**Scientist:** The target is a STAS/SEC14 domain-containing protein from Litorivivens sp.

Target sequence: MFRVQPVGQDRIDIEMSGRLESNDMRAAIANLEMKCEHIRDGKMLYFVHDFEMPSAGAVGVELKQLPQLIRTLKHFDKAAVIADEKWIRNLSEVEGALFPGLEVKAFDMKDAHAAEAWLHH

Starting minibinder: MTKKELLKELKKLVKVMPIFHPAAYAIVLAVINEELNEEDGDDDDDDDEVKQLKKQYGPEYFESLRKEVREVIKELQ

Structure prediction before any mutation:
């Protein structure tokens, strides 16, 4: 499941869980691009729970649409990643450090309040 | 653009983009590196994390990812 919820003018909340198949990934990228089109200096709250590896087909979809996804993510300057697994939190911060112009910080599920406070600081 | 040049560009893009899951990111990078070094395919160069993920998800999933990378390269050529 990959759900995108606009929150006001400059914020997007994303919830990701379980396994994404090719059609799920295709819809997720299109939905994200559409809902982020108008955002500038955006804030993203990204919930990851019950993680499962996507299908190989879903990964292929993402790779083919990387330029579009990267352009969409450039609309954002902060992302809070809230994850139930420690290794996801650790890798999200490492991965985010490589993306120019985006500050990424990871939080445990119990710290969702702190994540929201940090995001708007 | 050559296959090798496209693989290097894809590698740069993957490195600077979250792909929704860090474990899949590490596996995709390993697959791209293998395609860049297609002459011998030496598994001994895998990171410990990649080796553990290969055991956890099995060779069939990893081969499916390899096929997807090849398909992406064909589309970009």
């Amino acid at each position: 499941m990959f759900r995108v919820q606009p929150v006001g003018q400059d914020r997007i909340d994303i919830e990701m869980s379980g396994r994404l198949e090719s059609n799920d990934m295709r819809a997720a990228i299109a939905n994200l691009e559409m809902k982020c089109e108008h955002i500038r200096d955006g804030k993203m709250l990204y919930f990851v729970h019950d993680f499962e590896m996507p299908s190989a087909g879903a990964v292929g979809v993402e790779l083919k649409q990387l330029p579009q996804l990267i352009r969409t993510l450039k609309h954002f300057d902060k992302a809070a990643v809230i994850a139930d697994e420690k290794w996801i939190r650790n890798l999200s911060e490492v991965e985010g450090a490589l993306f120019p112009g985006l500050e990424v910080k990871a939080f445990d599920m119990k710290d969702a309040h702190a994540a929201e406070a940090w995001l708007h600081h | 653009m050559t296959k090798k040049e496209l693989l290097k560009e894809l590698k740069k893009l993957v490195k600077v983009m979250p792909i929704f899951h860090p474990a899949a990111y590490a596996i995709v990078l390993a697959v791209i590196n293998e395609e860049l070094n297609e002459e011998d395919g030496d598994d001994d160069d895998d990171d410990d994390e990649v080796k553990q993920l290969k055991k956890q998800y099995g060779p069939e999933y990893f081969e499916s990812l390899r096929k997807e990378v090849r398909e992406v390269i064909k589309e970009l050529q």

**Colleague:** All the structures and outcomes here are computed predictions, with no experiment to confirm them.

**Scientist:** The first mutant changes the binder's isoleucine 19 to histidine, phenylalanine 20 to lysine and glutamate 68 to tryptophan. What happens?

**Colleague:** Ile19 and Phe20 make backbone hydrogen bonds to target Glu95 and Tyr46, respectively. Phe20 also touches target Leu69, while Glu68 rests on target Ala56, Gly57 and Gly60. Predicted affinity falls sharply, and no reliable pose emerges. Putting a charge near that leucine may contribute.

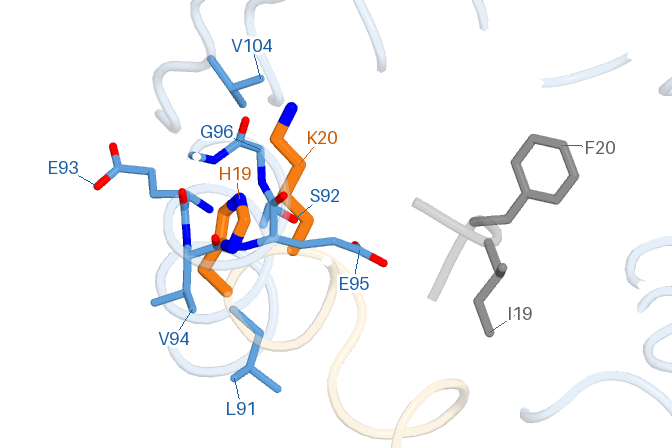
Isoleucine 19 to histidine and phenylalanine 20 to lysine, overlaid on the earlier pose near target Val94 and Glu95, with old side chains gray, new ones orange and target residues blue. The close-ups each come from a single predicted structure, whose polar contacts are dashed; a bond that most other predictions lack is treated as absent in the text.

**Scientist:** And alanine 24 to tyrosine with tyrosine 61 to methionine?

**Colleague:** Ala24 grazes target Met53. Tyr61, in helix 4, covers the target's Met53 to Ser55 loop and hydrogen-bonds to its Pro54 backbone. The mutant is predicted to bind worse. Its placement is uncertain, but methionine lacks tyrosine's ring and hydroxyl, a plausible cost.

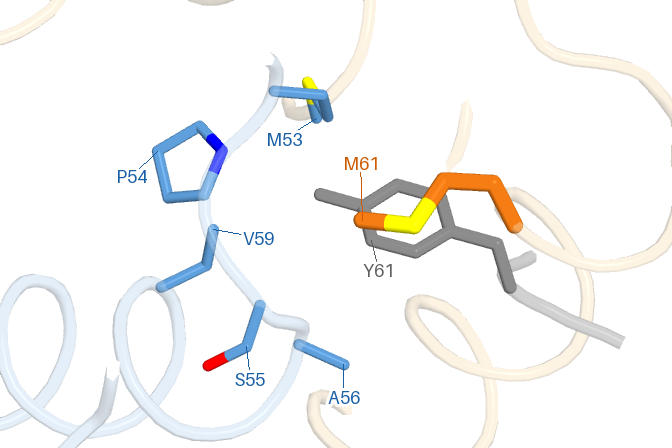
Tyrosine 61 to methionine beside target Met53, Pro54 and Ser55.

**Scientist:** What about isoleucine 19 to methionine and proline 22 to leucine?

**Colleague:** Ile19 bonds to target Glu95, and Pro22 touches target Ile88 and Leu91. Predicted affinity falls, with no dependable pose to inspect. Proline often suits the start of a helix, so its loss may unsettle helix 2.

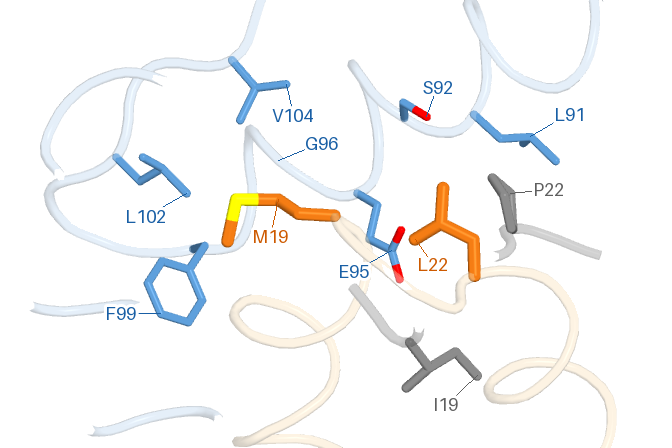
Isoleucine 19 to methionine and proline 22 to leucine, overlaid on the earlier pose near target Leu91 and Glu95.

**Scientist:** Histidine 21 to phenylalanine, alone?

**Colleague:** His21, in the loop after helix 1, touches target Phe51 and Pro54. Predicted binding is about the same. The new ring reaches other target residues, including Met16, Leu20, Met25 and Ile29, perhaps just trading one set of contacts for another.

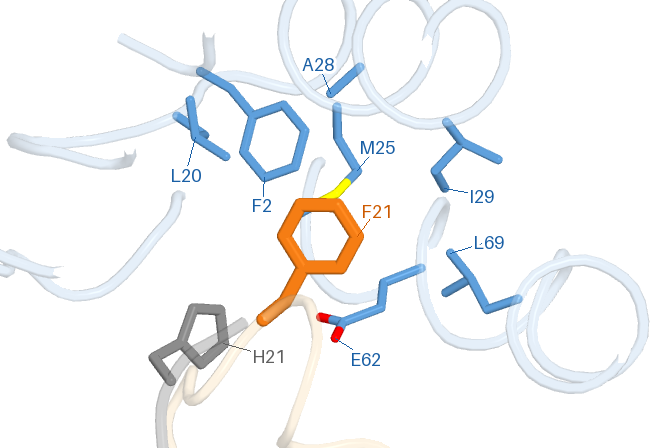
Histidine 21 to phenylalanine near target Leu20, Met25 and Ile29, with the old binder overlaid on the new pose.

**Scientist:** Proline 22 to valine with leucine 65 to phenylalanine?

**Colleague:** Pro22 meets target Ile88 and Leu91, while Leu65, in helix 4, meets target Ala56 and Val59. This one is predicted to bind worse and cannot be placed reliably. Losing the proline is again a suspect.

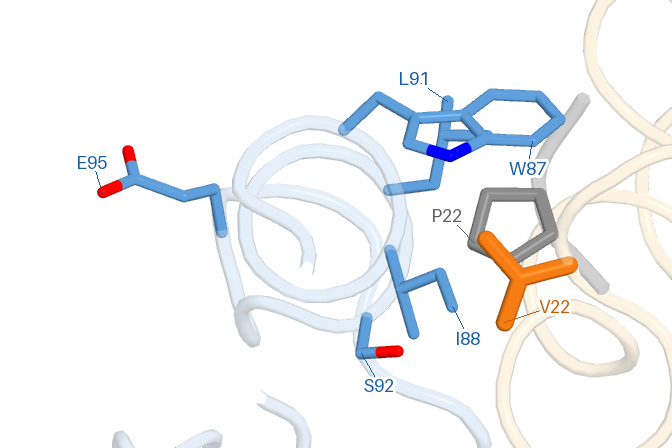
Proline 22 to valine near target Trp87, Ile88 and Leu91.

**Scientist:** How about phenylalanine 20 to leucine and tyrosine 25 to glutamate?

**Colleague:** Phe20 contacts target Tyr46 and Leu69, and Tyr25 brushes target Glu95. Predicted affinity hardly moves. Leu20 instead touches target Glu62 and makes a backbone hydrogen bond to it, while Glu25 sits near the like-charged Glu95. Another hydrophobic residue seems tolerable at 20.

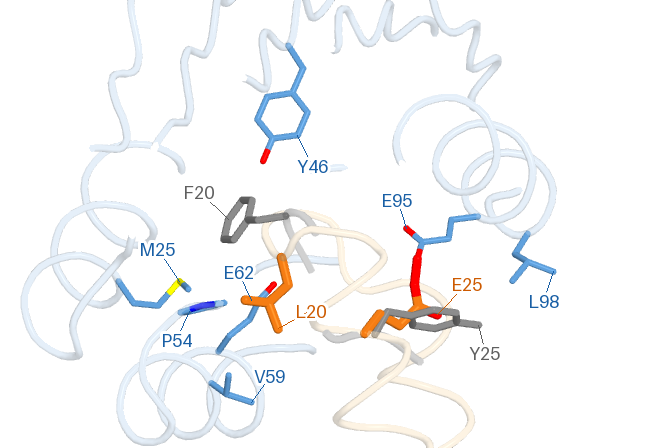
Phenylalanine 20 to leucine and tyrosine 25 to glutamate, with target Tyr46, Glu62 and Glu95.

**Scientist:** Leucine 13 to arginine, alanine 26 to glutamine and serine 64 to glycine?

**Colleague:** Leu13, in helix 1, lies against target Leu66, Ala26 has no steady partner, and Ser64 skims target Ala56. Predicted affinity rises, making this the current lead. Arg13 spans target Leu66 and Ile70, and Gln26 reaches target Leu91. Either added contact could help.

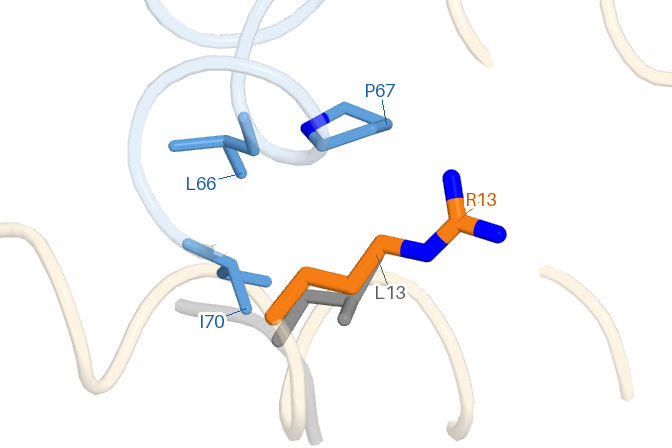
Leucine 13 to arginine beside target Leu66, Pro67 and Ile70.

**Scientist:** What about returning arginine 13 to leucine, along with glutamate 49 to glycine?

**Colleague:** Arg13 touches target Leu66 and Ile70, and Glu49 has no lasting contact. The mutant is predicted to bind worse. Leu13 keeps both partners, though binder Val14, Ile19 and Ala23 lose contacts. Glycine might also weaken helix 3.

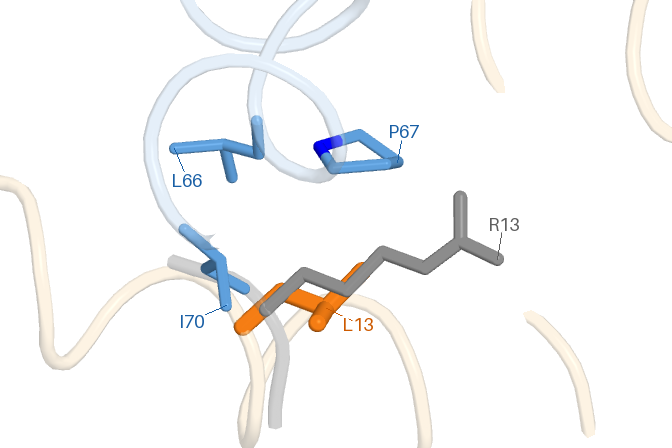
Arginine 13 to leucine beside target Leu66 and Ile70.

**Scientist:** And histidine 21 to threonine?

**Colleague:** In the current lead, His21 touches target Met25 and hydrogen-bonds to target Glu62. Predicted affinity rises, and the substitution is kept. Thr21 preserves that bond, and binder Val28 regains target Leu63. A smaller hydrogen-bonding residue may let the helices seat better.

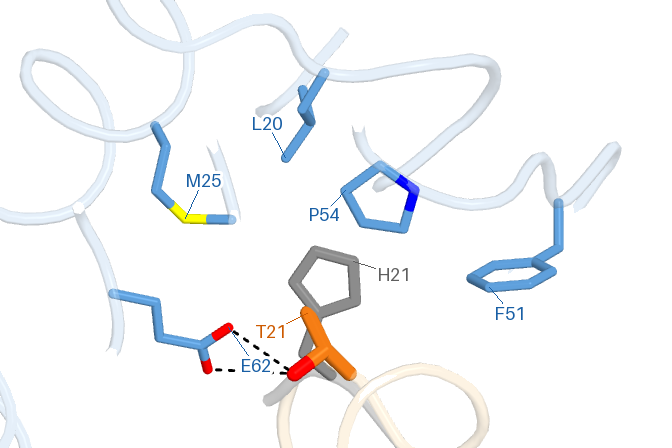
Histidine 21 to threonine near target Met25 and Glu62.

**Scientist:** Glutamate 68 to phenylalanine with glutamate 71 to leucine?

**Colleague:** Glu68 lies over target Gly60, while Glu71 has no steady partner. Predicted affinity falls steeply, leaving no trustworthy pose. A ring may fit poorly there, and removing acids near target Lys64 could cost attraction.

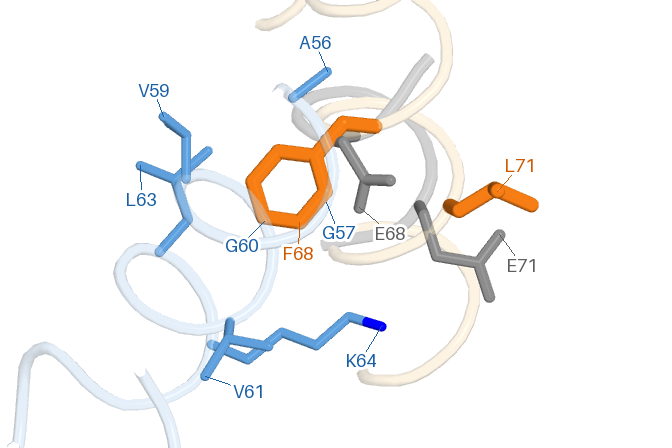
Glutamate 68 to phenylalanine and glutamate 71 to leucine, overlaid on the earlier pose near target Gly60 and Lys64.

**Scientist:** Proline 18 to alanine with glutamate 75 to aspartate?

**Colleague:** Pro18 touches target Glu95 and makes a backbone hydrogen bond to target Ser92. Glu75 forms a salt bridge with target Lys64. The mutant is predicted to bind far better and becomes the current lead. Neither new residue makes much contact, but Glu71 takes over the bridge, Met17 gains target Leu66, and Ile19 gains target Phe99. Removing proline may relax helix 1, though neither substitution is tested alone.

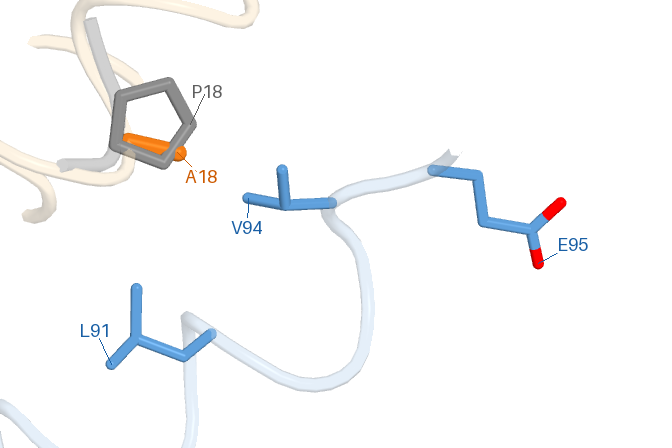
Proline 18 to alanine near target Leu91, Val94 and Glu95.

**Scientist:** Arginine 13 to valine, alanine 23 to tryptophan and valine 72 to methionine?

**Colleague:** Arg13 meets target Leu66 and Ile70, Ala23 meets target Phe51 and Met53, and Val72 meets target Leu63. Predicted binding is far worse. Trp23 adds target Trp87, but Val13 loses Leu66, Ile19 loses target Phe99, and Glu71's bridge disappears. Tryptophan's bulk may shift the binder.

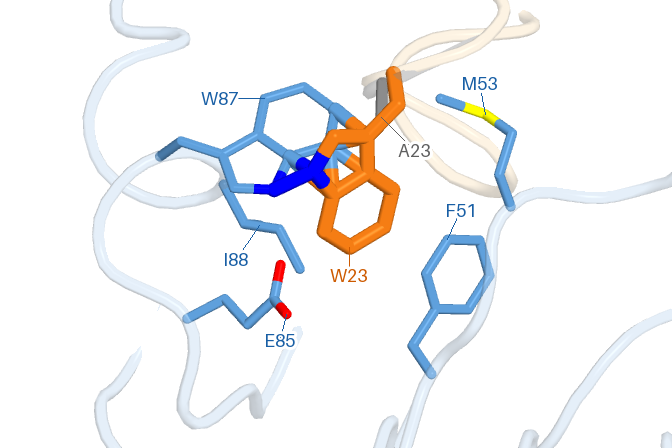
Alanine 23 to tryptophan among target Phe51, Met53 and Trp87.

**Scientist:** What of arginine 13 to tyrosine and proline 22 to threonine?

**Colleague:** Arg13 has those same partners, and Pro22 now only brushes target Trp87. Predicted affinity falls a long way. Thr22 contacts target Phe51, Trp87 and Leu91, but Tyr13 and Met17 lose target Leu66, and Val16 loses target Leu73 and Phe99. Helix 1 appears to slip.

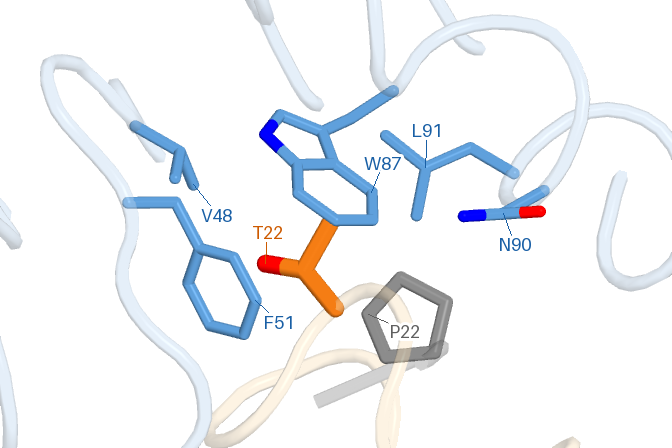
Proline 22 to threonine near target Phe51, Trp87 and Leu91.

**Scientist:** Phenylalanine 20 to aspartate with glutamate 49 to histidine?

**Colleague:** Phe20 now sits among target Leu32, Met44, Tyr46, Leu69 and Leu73, while Glu49 has no steady contact. The mutant is predicted to bind much worse. Asp20 keeps the backbone bond to Tyr46 but loses the packing and approaches target Glu62, and His49 touches target Trp87. An emptied hydrophobic pocket and charge repulsion are likely causes.

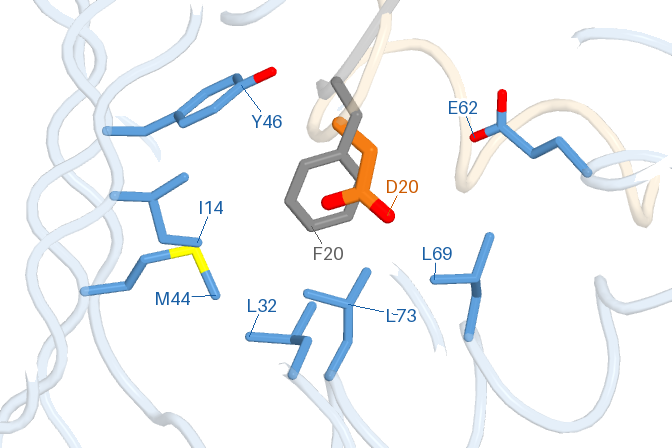
Phenylalanine 20 to aspartate among target Leu32, Tyr46, Glu62 and Leu69.

**Scientist:** Tyrosine 25 to phenylalanine and leucine 65 to tyrosine?

**Colleague:** Tyr25 lacks a steady partner, and Leu65 touches target Ala56 and Val59. Predicted affinity stays level. Phe25 reaches target Leu91 and Glu95. Tyr65 hydrogen-bonds to the target's Pro54 backbone as Tyr61 loses that bond, so gains and losses may cancel.

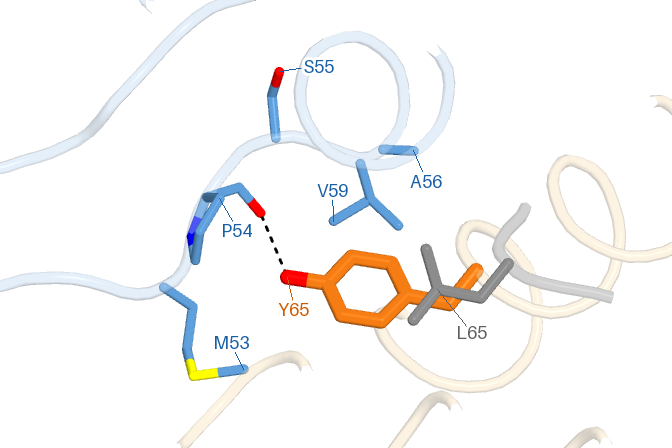
Leucine 65 to tyrosine near target Pro54, Ala56 and Val59.

**Scientist:** Arginine 13 to glutamate with lysine 15 to arginine?

**Colleague:** Arg13 rests on target Leu66 and Ile70, and Lys15 on target Leu98 and Phe99. Predicted binding is essentially unchanged. Both replacements keep those partners, suggesting that position 13 contributes through its side-chain carbons more than the sign of its charge.

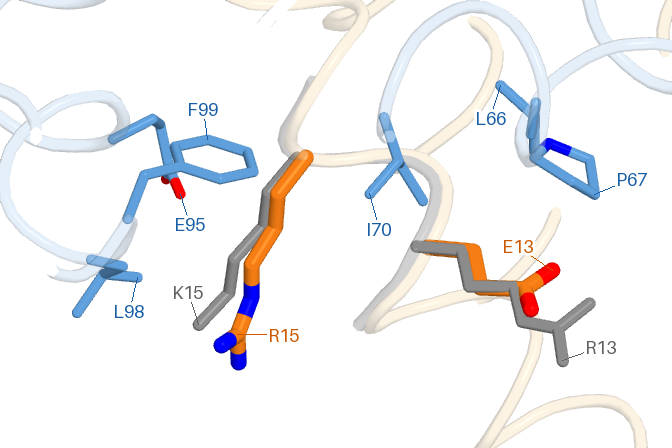
Arginine 13 to glutamate and lysine 15 to arginine, with target Leu66, Ile70, Leu98 and Phe99.

**Scientist:** Methionine 17 to alanine, by itself?

**Colleague:** Met17 lies against target Glu62 and Leu66. Predicted affinity falls sharply. Ala17 makes only glancing contacts, Val16 loses target Leu69 and Leu73, and Ile19 loses target Phe99. Methionine's long side chain probably helps seat its neighbours in helix 1.

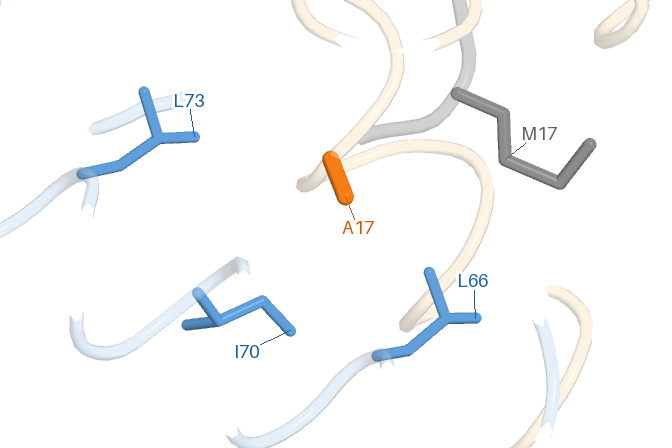
Methionine 17 to alanine near target Leu66, Ile70 and Leu73, with the old binder overlaid on the new pose.

**Scientist:** Valine 14 to alanine and leucine 65 to valine?

**Colleague:** Val14 grazes target Leu63 and Leu66, and Leu65 touches target Ala56 and Val59. The mutant is predicted to bind better and becomes the current lead. Ala14 still grazes Leu66 and Val65 keeps both partners, so the contacts don't explain the gain.

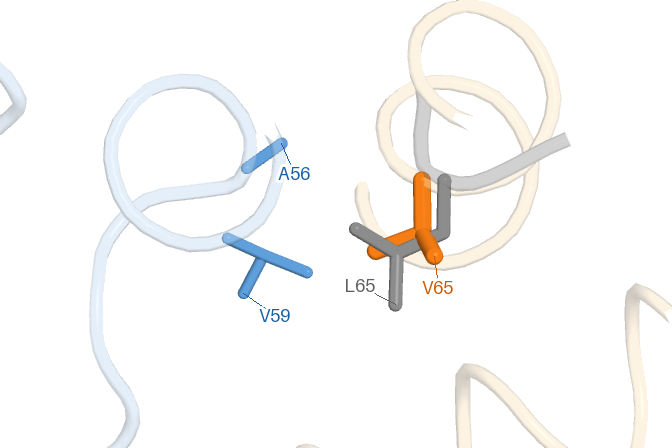
Leucine 65 to valine beside target Ala56 and Val59.

**Scientist:** Alanine 23 to histidine, asparagine 33 to aspartate and aspartate 43 to serine?

**Colleague:** Only Ala23 steadily touches the target, at Phe51 and Met53. Predicted affinity is about the same. His23 adds target Trp87 and a hydrogen bond to target Asn90, without evident net benefit.

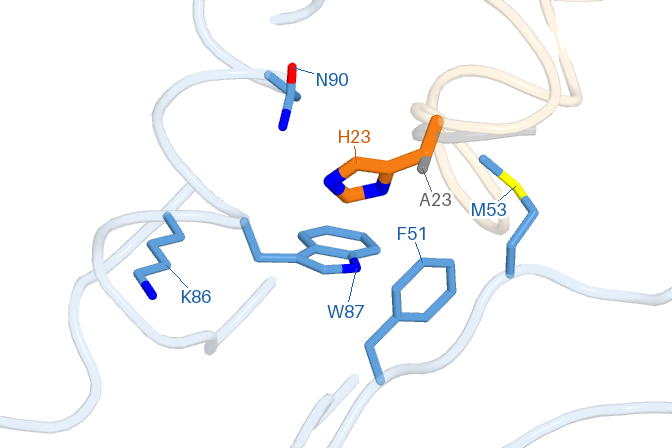
Alanine 23 to histidine near target Phe51, Met53, Trp87 and Asn90.

**Scientist:** Which design is best overall?

**Colleague:** The current lead, carrying Arg13, Ala14, Ala18, Thr21, Gln26, Gly64, Val65 and Asp75. It is predicted to bind far better than the start, with a confidently modelled interface.

Its sequence: MTKKELLKELKKRAKVMAIFTPAAYQIVLAVINEELNEEDGDDDDDDDEVKQLKKQYGPEYFEGVRKEVREVIKDLQ

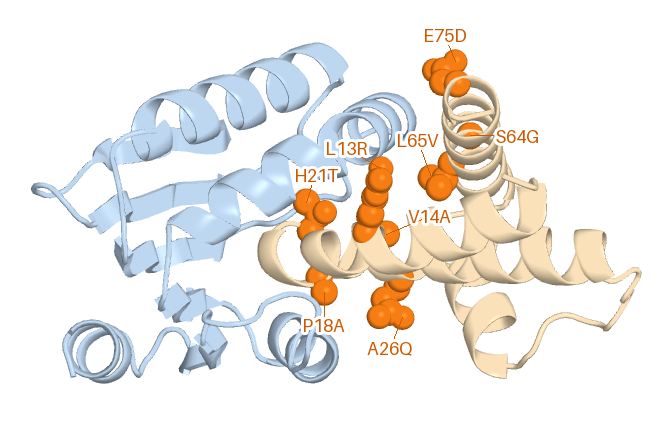
The final complex, with the target pale blue, the binder pale orange and side chains that differ from the start as orange spheres.

**Scientist:** So what does this target want from a binder?

**Colleague:** The predictions favor a hydrophobic face on helix 1: Val16 and Ile19 against target Leu73 and Phe99, a long Met17 against target Leu66, and Phe20 in the pocket around target Tyr46. Next to it, they favor a small Thr21 hydrogen-bonding to target Glu62. The evidence is cleanest at 17 and 21, where substitutions come alone.

Around that core, the favored design has a long polar residue at 13, alanine at 18, proline at 22, and Gln26 bonding to target Asn90. Helix 4 supplies Tyr61 against the target's Met53 loop, a compact Val65 on target Ala56 and Val59, and an acid near target Lys64.

The predictions argue against shortening Met17 to alanine. More tentatively, since these come with other substitutions, they disfavor a charge at 20, replacing Pro22 or Tyr61, tryptophan at 23 and aromatic residues at 68. Extra contacts alone often leave predicted affinity no higher, especially when helix 1 loses its packing.